Shaping a minibinder against hirsutellin A

The chosen site on hirsutellin A poses a problem of mixed chemistry. Its strands and loops present aromatic rings, polar groups and charges of both signs, so a binder must cover greasy surface while finding partners for the polar atoms it takes away from water. The binder here is a helical protein of 66 residues. All structures and shifts in binding described below are computed predictions, not laboratory observations.

Target sequence: MKAFTAILASAALFATGLAAPASEATSVNSLEGRAPIVTCRPKLDGREKPFKVDVATAQAQARKAGLTTGKSGDPHRYFAGDHIRWGVNNCDKADAILWEYPIYWVGKNAEWAKDVKTSQQKGGPTPIRVVYANSRGAVQYCGVMTHSKVDKNNQGKEFFEKCD

Starting binder: QEFFFFRQFEEIIRLFARASTRREYERLFARYHRLMDEIRDSPLYDRYQNRYNYYYDRYERRFPAQ

This is the structural model for those sequences.
Amino acid sequence: MKAFTAILASAALFATGLAAPASEATSVNSLEGRAPIVTCRPKLDGREKPFKVDVATAQAQARKAGLTTGKSGDPHRYFAGDHIRWGVNNCDKADAILWEYPIYWVGKNAEWAKDVKTSQQKGGPTPIRVVYANSRGAVQYCGVMTHSKVDKNNQGKEFFEKCD
Amino acid sequence: QEFFFFRQFEEIIRLFARASTRREYERLFARYHRLMDEIRDSPLYDRYQNRYNYYYDRYERRFPAQ
Repeated sequence: MKAFTAILASAALFATGLAAPASEATSVNSLEGRAPIVTCRPKLDGREKPFKVDVATAQAQARKAGLTTGKSGDPHRYFAGDHIRWGVNNCDKADAILWEYPIYWVGKNAEWAKDVKTSQQKGGPTPIRVVYANSRGAVQYCGVMTHSKVDKNNQGKEFFEKCD
Repeated sequence: QEFFFFRQFEEIIRLFARASTRREYERLFARYHRLMDEIRDSPLYDRYQNRYNYYYDRYERRFPAQ
């Protein structure tokens, strides 16, 4: 099913893959010249450490990861114990079937490899996850979350919180 | 430390043996994955991933999606 519905928050713009849209199109005055960014703010030693996440990249990673678990142990089901409201009906309903997948932040230049063992990921640890629903067999983006804390190597710790 | 995580995983595994409801299983899976994230570099990671897969398979058979 090619049921990836463009998240309308991106105003019909989609990042399309390997080459990030390179353009820092600050001189382009159209609305479509900017991709949505969310910021994850886990604490490192009691202080917020911000990570910027490109929403279009998160959406693409969710579609690529899909609804099967790879050798990395990811993606896997997310059993919502963190009381996050996604603002998306199919993500917030009581019987939502949610999945999570590790993603990296803007500037890290790395991508989680679904079928590479977790200890062998070239990008190393990430506290950040894209969350998506299995909506009748289709991937439906919910949002981005992060562990509430990280260590110096960006290994996530504690509960998840939504990135905004 | 590895021994601390081993004891927490073993507690969750004992709780799986006694779990009887969908919600009990799902809460245990959430705790399990939180611990998995903290041991991603451990040589025990694959062992605990295999244990997760075993219980997840039982969960899906017992509580199939609607």

Each mutant is made from, and compared with, the parent, meaning the best design so far. Changes are always to the binder, whose second and third helices and connecting loop face the target.

1. Glu26, in the binder's second helix, rests against Phe79 in a target loop. Here Glu26Leu is examined, and predicted binding is greatly diminished by it. The mutant cannot be placed reliably on the target, so it has no new contacts to interpret. Leucine looks like a natural partner for an aromatic ring, and the parent's contact does not explain why it fares so badly. Glu26 stays.

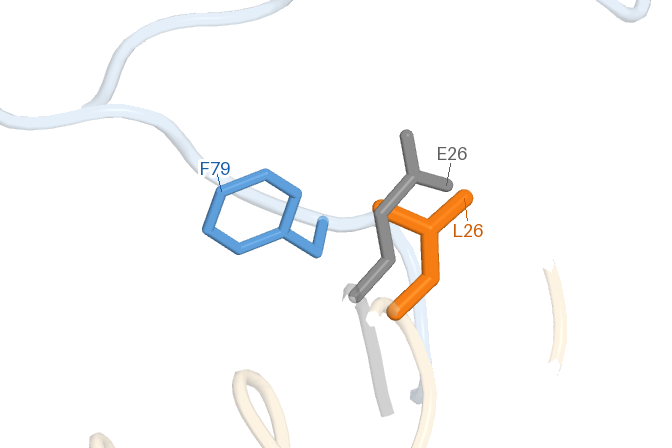
Glu26Leu beside the target's Phe79, with the old side chain gray, the new one orange and target residues blue. Dashes in these pictures mark polar contacts in a single prediction; a bond that most other predictions lack is treated as absent in the text.

2. In the third helix, Tyr45 lies against the target's Thr118 and hydrogen-bonds to it and to the backbone of Ser72, while Gln49 covers the target's Gly73. It is through Tyr45Val and Gln49Ile that the binder is modified, and its predicted affinity falls sharply. Val45 still meets Thr118, Ile49 still meets Gly73, and the binder's His33 gains contact with the target's Phe79, but the tyrosine's hydrogen bonds are gone. Lost polar contacts may matter, as may the poor fit of β-branched residues in a helix. Neither change can be blamed alone, and neither is kept.

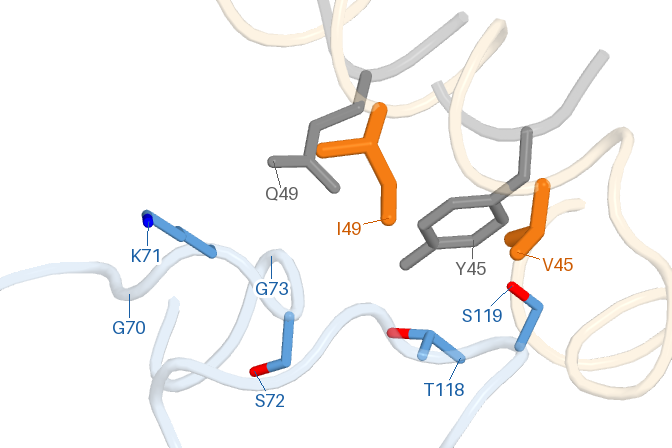
Tyr45Val and Gln49Ile near the target's Ser72, Gly73 and Thr118.

3. Phe29, about a helical turn from Glu26, also leans on the target's Phe79. In the event of Phe29Trp, affinity will probably decrease a great deal. No dependable bound arrangement emerges. Tryptophan preserves aromatic character but adds bulk, and a reasonable inference is that the space beside Phe79 cannot take it. The parent stands.

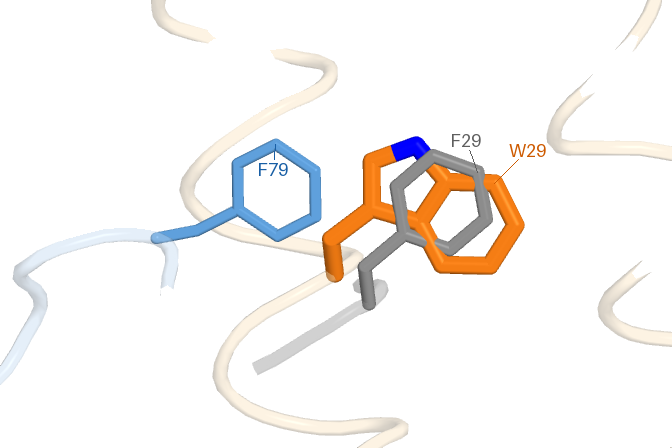
Phe29Trp next to the target's Phe79.

4. Glu26 touches the target's Phe79. Farther along the second helix, Asp37 forms a salt bridge with the target's Arg129, hydrogen-bonds to His147 and, through its backbone, to Gln155, and sits near the like-charged Glu100. Here Glu26Met and Asp37Tyr are examined together, and modelled binding is severely diminished. The binder's position becomes uncertain. Tyrosine would relieve the repulsion from Glu100, but it gives up the salt bridge and puts a large ring among polar groups. That may be costly, though Glu26Met could also be responsible. Both are discarded.

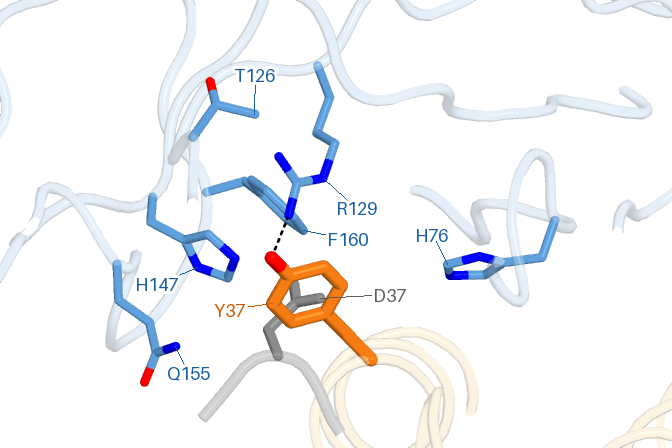
Asp37Tyr among the target's Arg129, His147 and Gln155.

5. Arg40, in the loop between the helices, lies against the target's Trp112 and Thr118. It is through Arg40Glu that the binder is modified, and its computed affinity rises. Glu40 leaves Trp112, stays with Thr118 and forms a salt bridge with the target's Arg129. The backbones of Glu40 and its neighbor Asp41 also hydrogen-bond to the target's Gln155. Replacing a positive charge with a negative one near Arg129 is the likely benefit. This mutant becomes the parent.

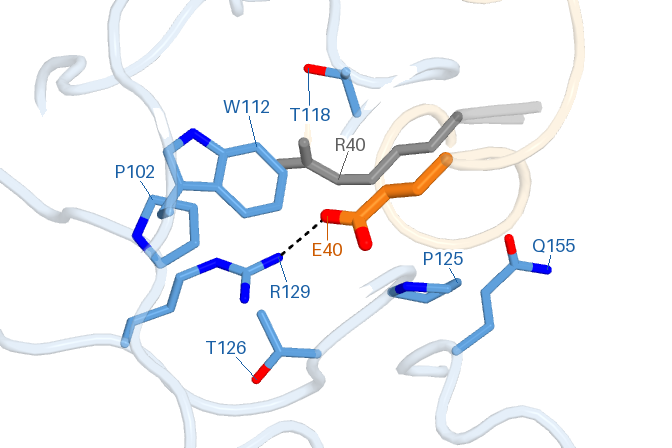
Arg40Glu with the target's Trp112, Thr118, Arg129 and Gln155.

6. His33, midway along the second helix, touches and hydrogen-bonds to the target's His76. In the event of His33Asn, affinity will probably stay about where it is. Asn33 remains against His76 but bonds instead to the backbone of the target's Arg77. The binder's Tyr45 recovers its hydrogen bonds to Ser72 and Thr118, absent in the current parent, while the backbones of binder residues 38, 40 and 41 let go of the target's Gln155. Gains and losses seem to cancel, and His33 is retained.

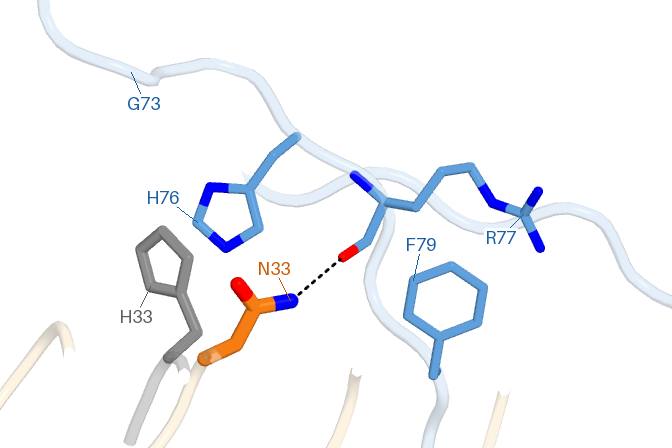
His33Asn near the target's His76 and Arg77.

7. Gln49 sits over the target's Gly73. Here Gln49Asn is examined, and predicted binding is essentially unaffected by it. The shorter amide only grazes the target's Lys71, Ser72 and Gly73. Since this retreat costs nothing evident, close contact here probably contributes little. The parent keeps its glutamine.

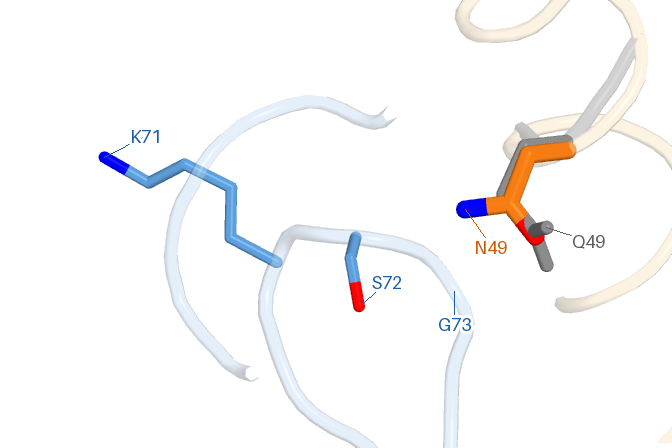
Gln49Asn alongside the target's Lys71, Ser72 and Gly73.

8. Glu26 still lies against the target's Phe79. It is through Glu26Asp that the binder is modified, and its predicted affinity falls. Asp26 keeps that contact and the binder's His33 joins it, but the binder's Arg22 now approaches the target's similarly charged Arg77. Binder residues 38, 40 and 41 lose their backbone bonds to the target's Gln155, although the Glu40 side chain gains one. A shorter acid may shift how the whole helix sits. Taken with the leucine result, this suggests that both length and charge matter, and Glu26 remains.

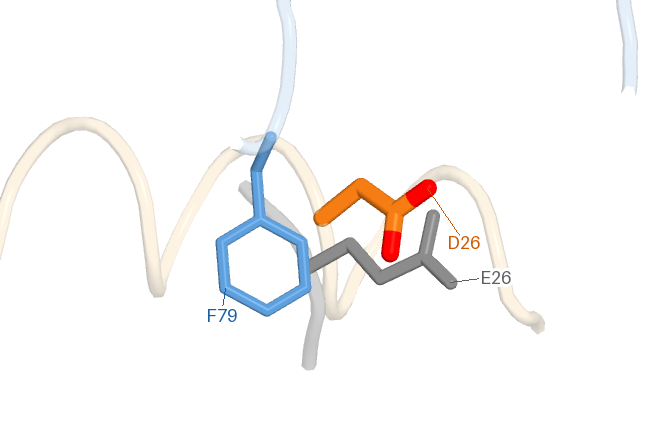
Glu26Asp beside the target's Phe79.

9. Glu26 meets the target's Phe79, while Glu38, at the far end of the same helix, lies along the target's Lys157, hydrogen-bonds to the backbone of Glu158 and uses its own backbone to bond to Gln155. In the event of Glu26Arg with Glu38Gly, affinity will probably decrease steeply. No trustworthy complex is obtained. Arginine could repel the target's nearby Arg77, and glycine removes a side chain while loosening the helix. Either might suffice, and both are dropped.

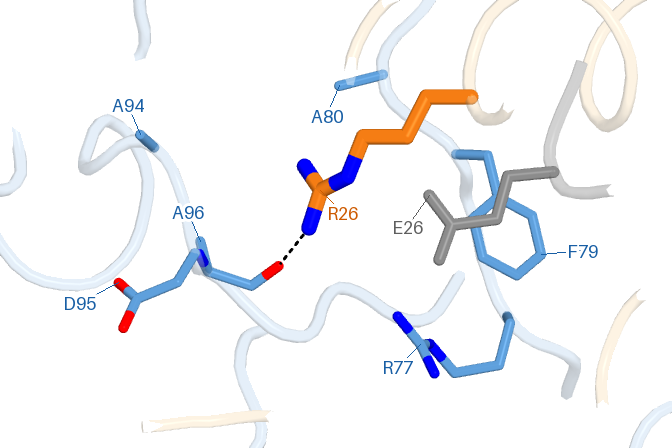
Glu26Arg near the target's Arg77 and Phe79.

10. The same glutamates, Glu26 at the target's Phe79 and Glu38 at its Gln155, Lys157 and Glu158, are replaced again. Here Glu26Ala and Glu38Asn are examined, and computed binding is greatly diminished. The binder again finds no settled placement. Both replacements are shorter and uncharged, so lost reach and lost attraction to the target's basic residues are possible causes, but the two positions cannot be judged separately. The parent is unchanged.

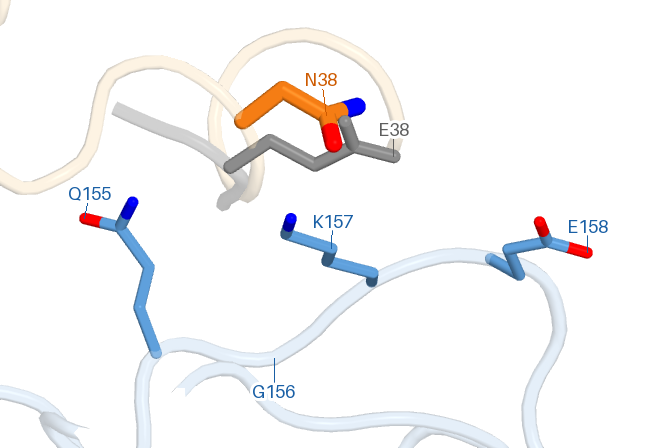
Glu38Asn, laid onto the parent's pose, by the target's Gln155, Lys157 and Glu158.

11. Tyr56, in the third helix, rests on the target's Arg77 and Phe79. It is through Tyr56Arg that the binder is modified, and its modelled affinity falls. Arg56 leaves both partners and merely brushes the target's Thr69. A positive side chain is plausibly unwelcome next to Arg77, and in turning away it gives up the nonpolar contact with Phe79. The change is not adopted.

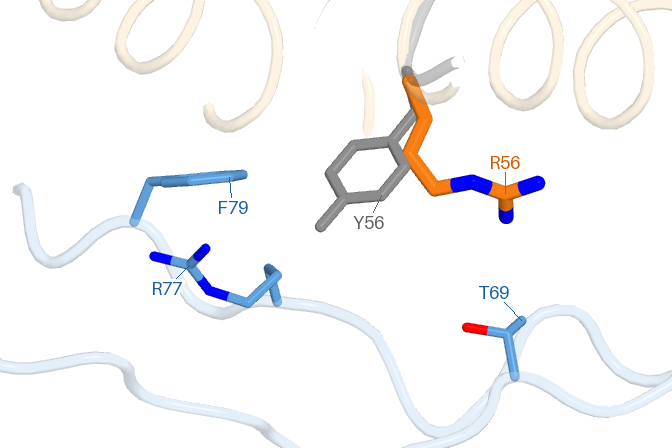
Tyr56Arg with the target's Thr69, Arg77 and Phe79.

12. Glu38 contacts the target's Gln155, Lys157 and Glu158. In the event of Glu38Asp alone, affinity will probably decrease substantially. Asp38 makes only glancing contact with the target's Gly156 and Lys157. The binder's Glu40 and Asp41 lose their backbone bonds to Gln155, and even the distant Tyr56 comes off the target's Phe79. Charge is conserved, so glutamate's extra methylene seems to provide reach that helps seat the binder. Glu38 stays.

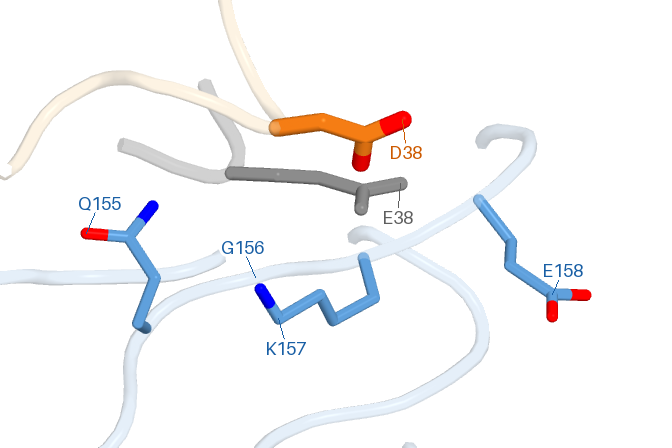
Glu38Asp near the target's Gln155, Gly156, Lys157 and Glu158.

13. Glu40 touches the target's Thr118, pairs with Arg129 and bonds through its backbone to Gln155. Here Glu40Asn is examined, and predicted binding is diminished by it. Asn40 keeps Thr118 and hydrogen-bonds to Gln155 with its side chain, but the salt bridge disappears, as do the backbone bonds from binder residues 38, 40 and 41. Glutamate has now outperformed both a positive and a neutral residue, which supports the inference that pairing with Arg129 matters. It remains in place.

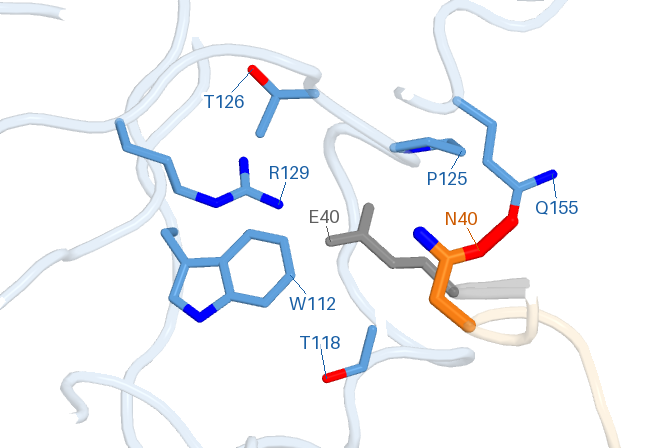
Glu40Asn with the target's Thr118, Arg129 and Gln155.

14. Phe29 and Tyr56 approach the target's Phe79 from different helices, and Tyr56 also touches its Arg77. It is through Phe29Leu and Tyr56Met that the binder is modified, and its predicted affinity rises. Leu29 and Met56 keep the same partners, and the binder's Gln49 gains a hydrogen bond to the backbone of the target's Lys71. Smaller, more adaptable nonpolar side chains may fit around Phe79 better than rigid rings do. The credit belongs to the pair, since neither is tested alone, and both pass into the new parent.

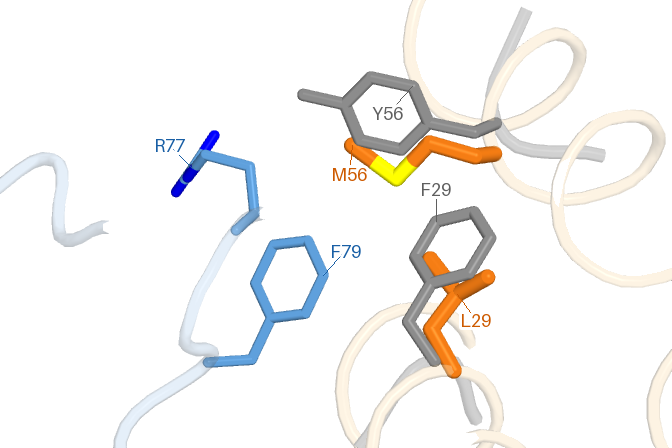
Phe29Leu and Tyr56Met around the target's Arg77 and Phe79.

15. In this parent, Tyr45 lies against the target's Thr118 without hydrogen-bonding to it. In the event of Tyr45His, affinity will probably increase. His45 keeps that contact, and the differences appear elsewhere. The binder's Asp41 settles against the target's Gln155 and bonds to Asn153, while its Asp46 trades a salt bridge with Lys117 for a bond to the backbone of Ser119. The binder's Arg34 leaves the target's Phe159, and Gln49 loses its bond to Lys71. A smaller polar ring may let the neighboring loop seat better, though this mixed exchange does not settle the cause. His45 is carried forward.

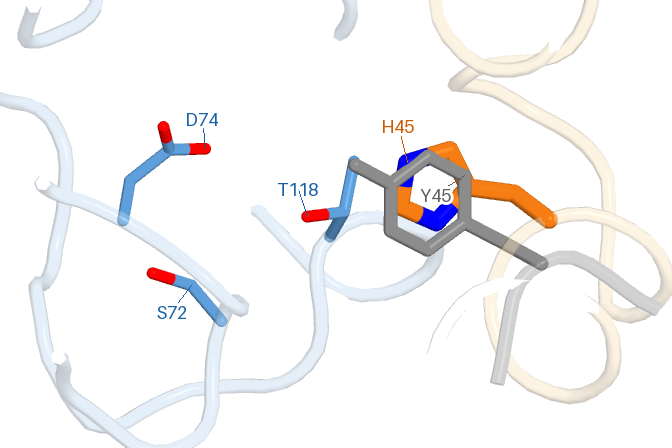
Tyr45His near the target's Ser72, Asp74 and Thr118.

16. Glu26 touches the target's Phe79, and Tyr52, in the third helix, just skims its His76, Arg77 and Phe79. Here Glu26Asp and Tyr52His are examined together, and modelled binding is strongly diminished. Asp26 stays on Phe79, but His52 makes no lasting contact. The binder's His33 and Glu38 pick up contacts, while Glu40 loses the target's Pro125 and Asp41 loses Asn153 and its snug fit against Gln155. Glu26Asp was unfavorable alone in an earlier parent, so it probably contributes, and the share due to Tyr52His is unknown. Neither is kept.

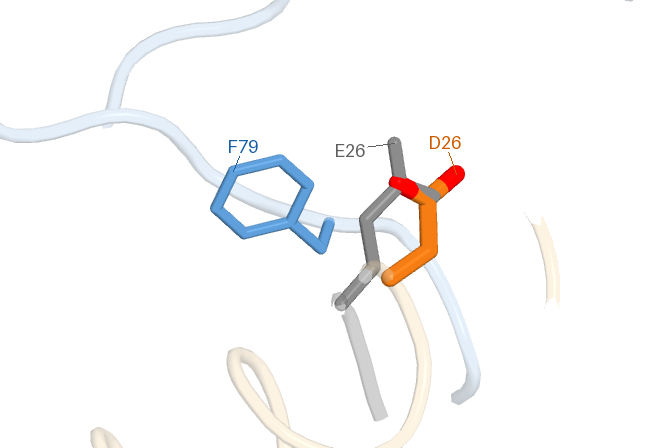
Glu26Asp against the target's Phe79.

17. His33 hydrogen-bonds to the target's His76, and Glu38 lies along its Lys157 with a backbone bond to Gln155. It is through His33Asp and Glu38Ala that the binder is modified, and its computed affinity falls a long way. The bound geometry cannot be established. Given the result with Glu38Asp, shortening residue 38 is a plausible cause, but a new negative charge at 33 may also hurt. The parent stands.

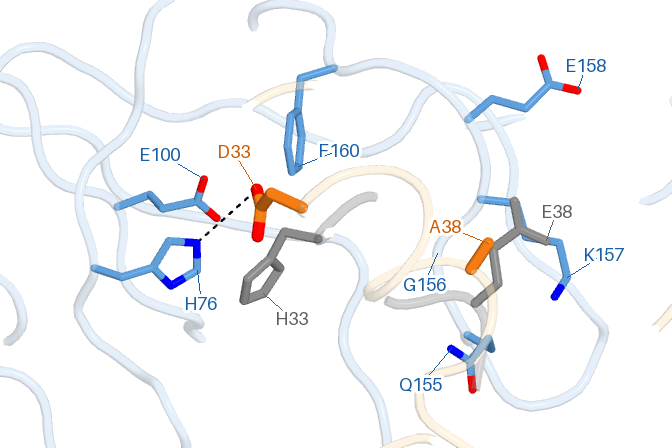
His33Asp and Glu38Ala with the target's His76, Gln155 and Lys157.

18. Leu29 rests against the target's Phe79. In the event of Leu29Gln, affinity will probably decrease markedly. The mutant has no convincing placement on the target. Glutamine is close to leucine in size but polar, so this position appears to need a nonpolar surface as well as limited bulk. Leu29 is retained.

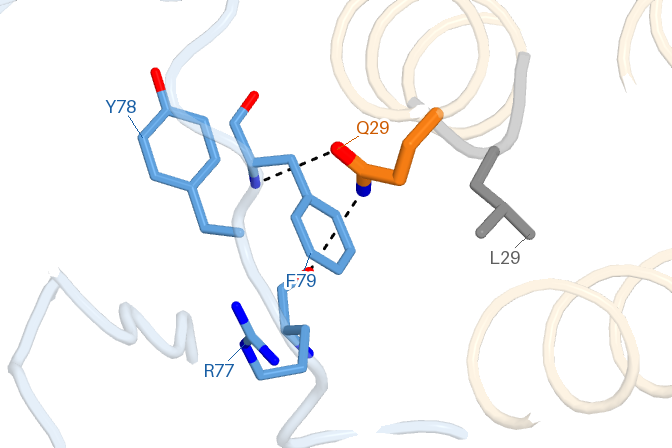
Leu29Gln near the target's Arg77, Tyr78 and Phe79.

The best design overall is mutant 15, which carries Phe29Leu, Arg40Glu, Tyr45His and Tyr56Met. It is predicted to bind far better than the starting design, and its interface is modelled with confidence.

Final binder: QEFFFFRQFEEIIRLFARASTRREYERLLARYHRLMDEIEDSPLHDRYQNRYNYYMDRYERRFPAQ

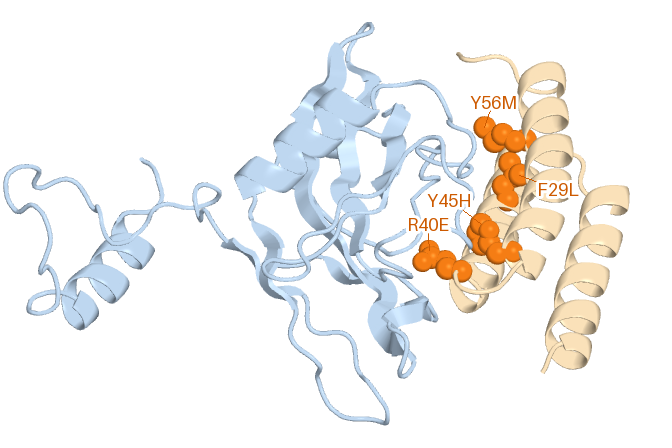
The whole final complex, with the target pale blue, the binder pale orange and side chains that differ from the start as orange spheres.

Around the target's Phe79, the predictions favor moderately sized nonpolar side chains, with the binder's Leu29 and Met56 alongside Tyr59, which was never varied. They disfavor tryptophan or glutamine at 29 and arginine at 56. Glutamate is preferred at 26, for reasons its ring contact leaves unclear.

Across the site, the predictions favor acids. The binder's Glu40 pairs with the target's Arg129, as does Asp37, which was changed only alongside another residue. Glu38 appears to need its full length to lie along the target's Lys157. Between these regions, histidine is favored at binder position 45 against the target's Thr118, while positions 33 and 49 each tolerate asparagine. The main things to avoid, by these predictions, are shortening the glutamates at 26 and 38, giving up the negative charge at 40, and bringing positive side chains toward the target's Arg77 or Arg129.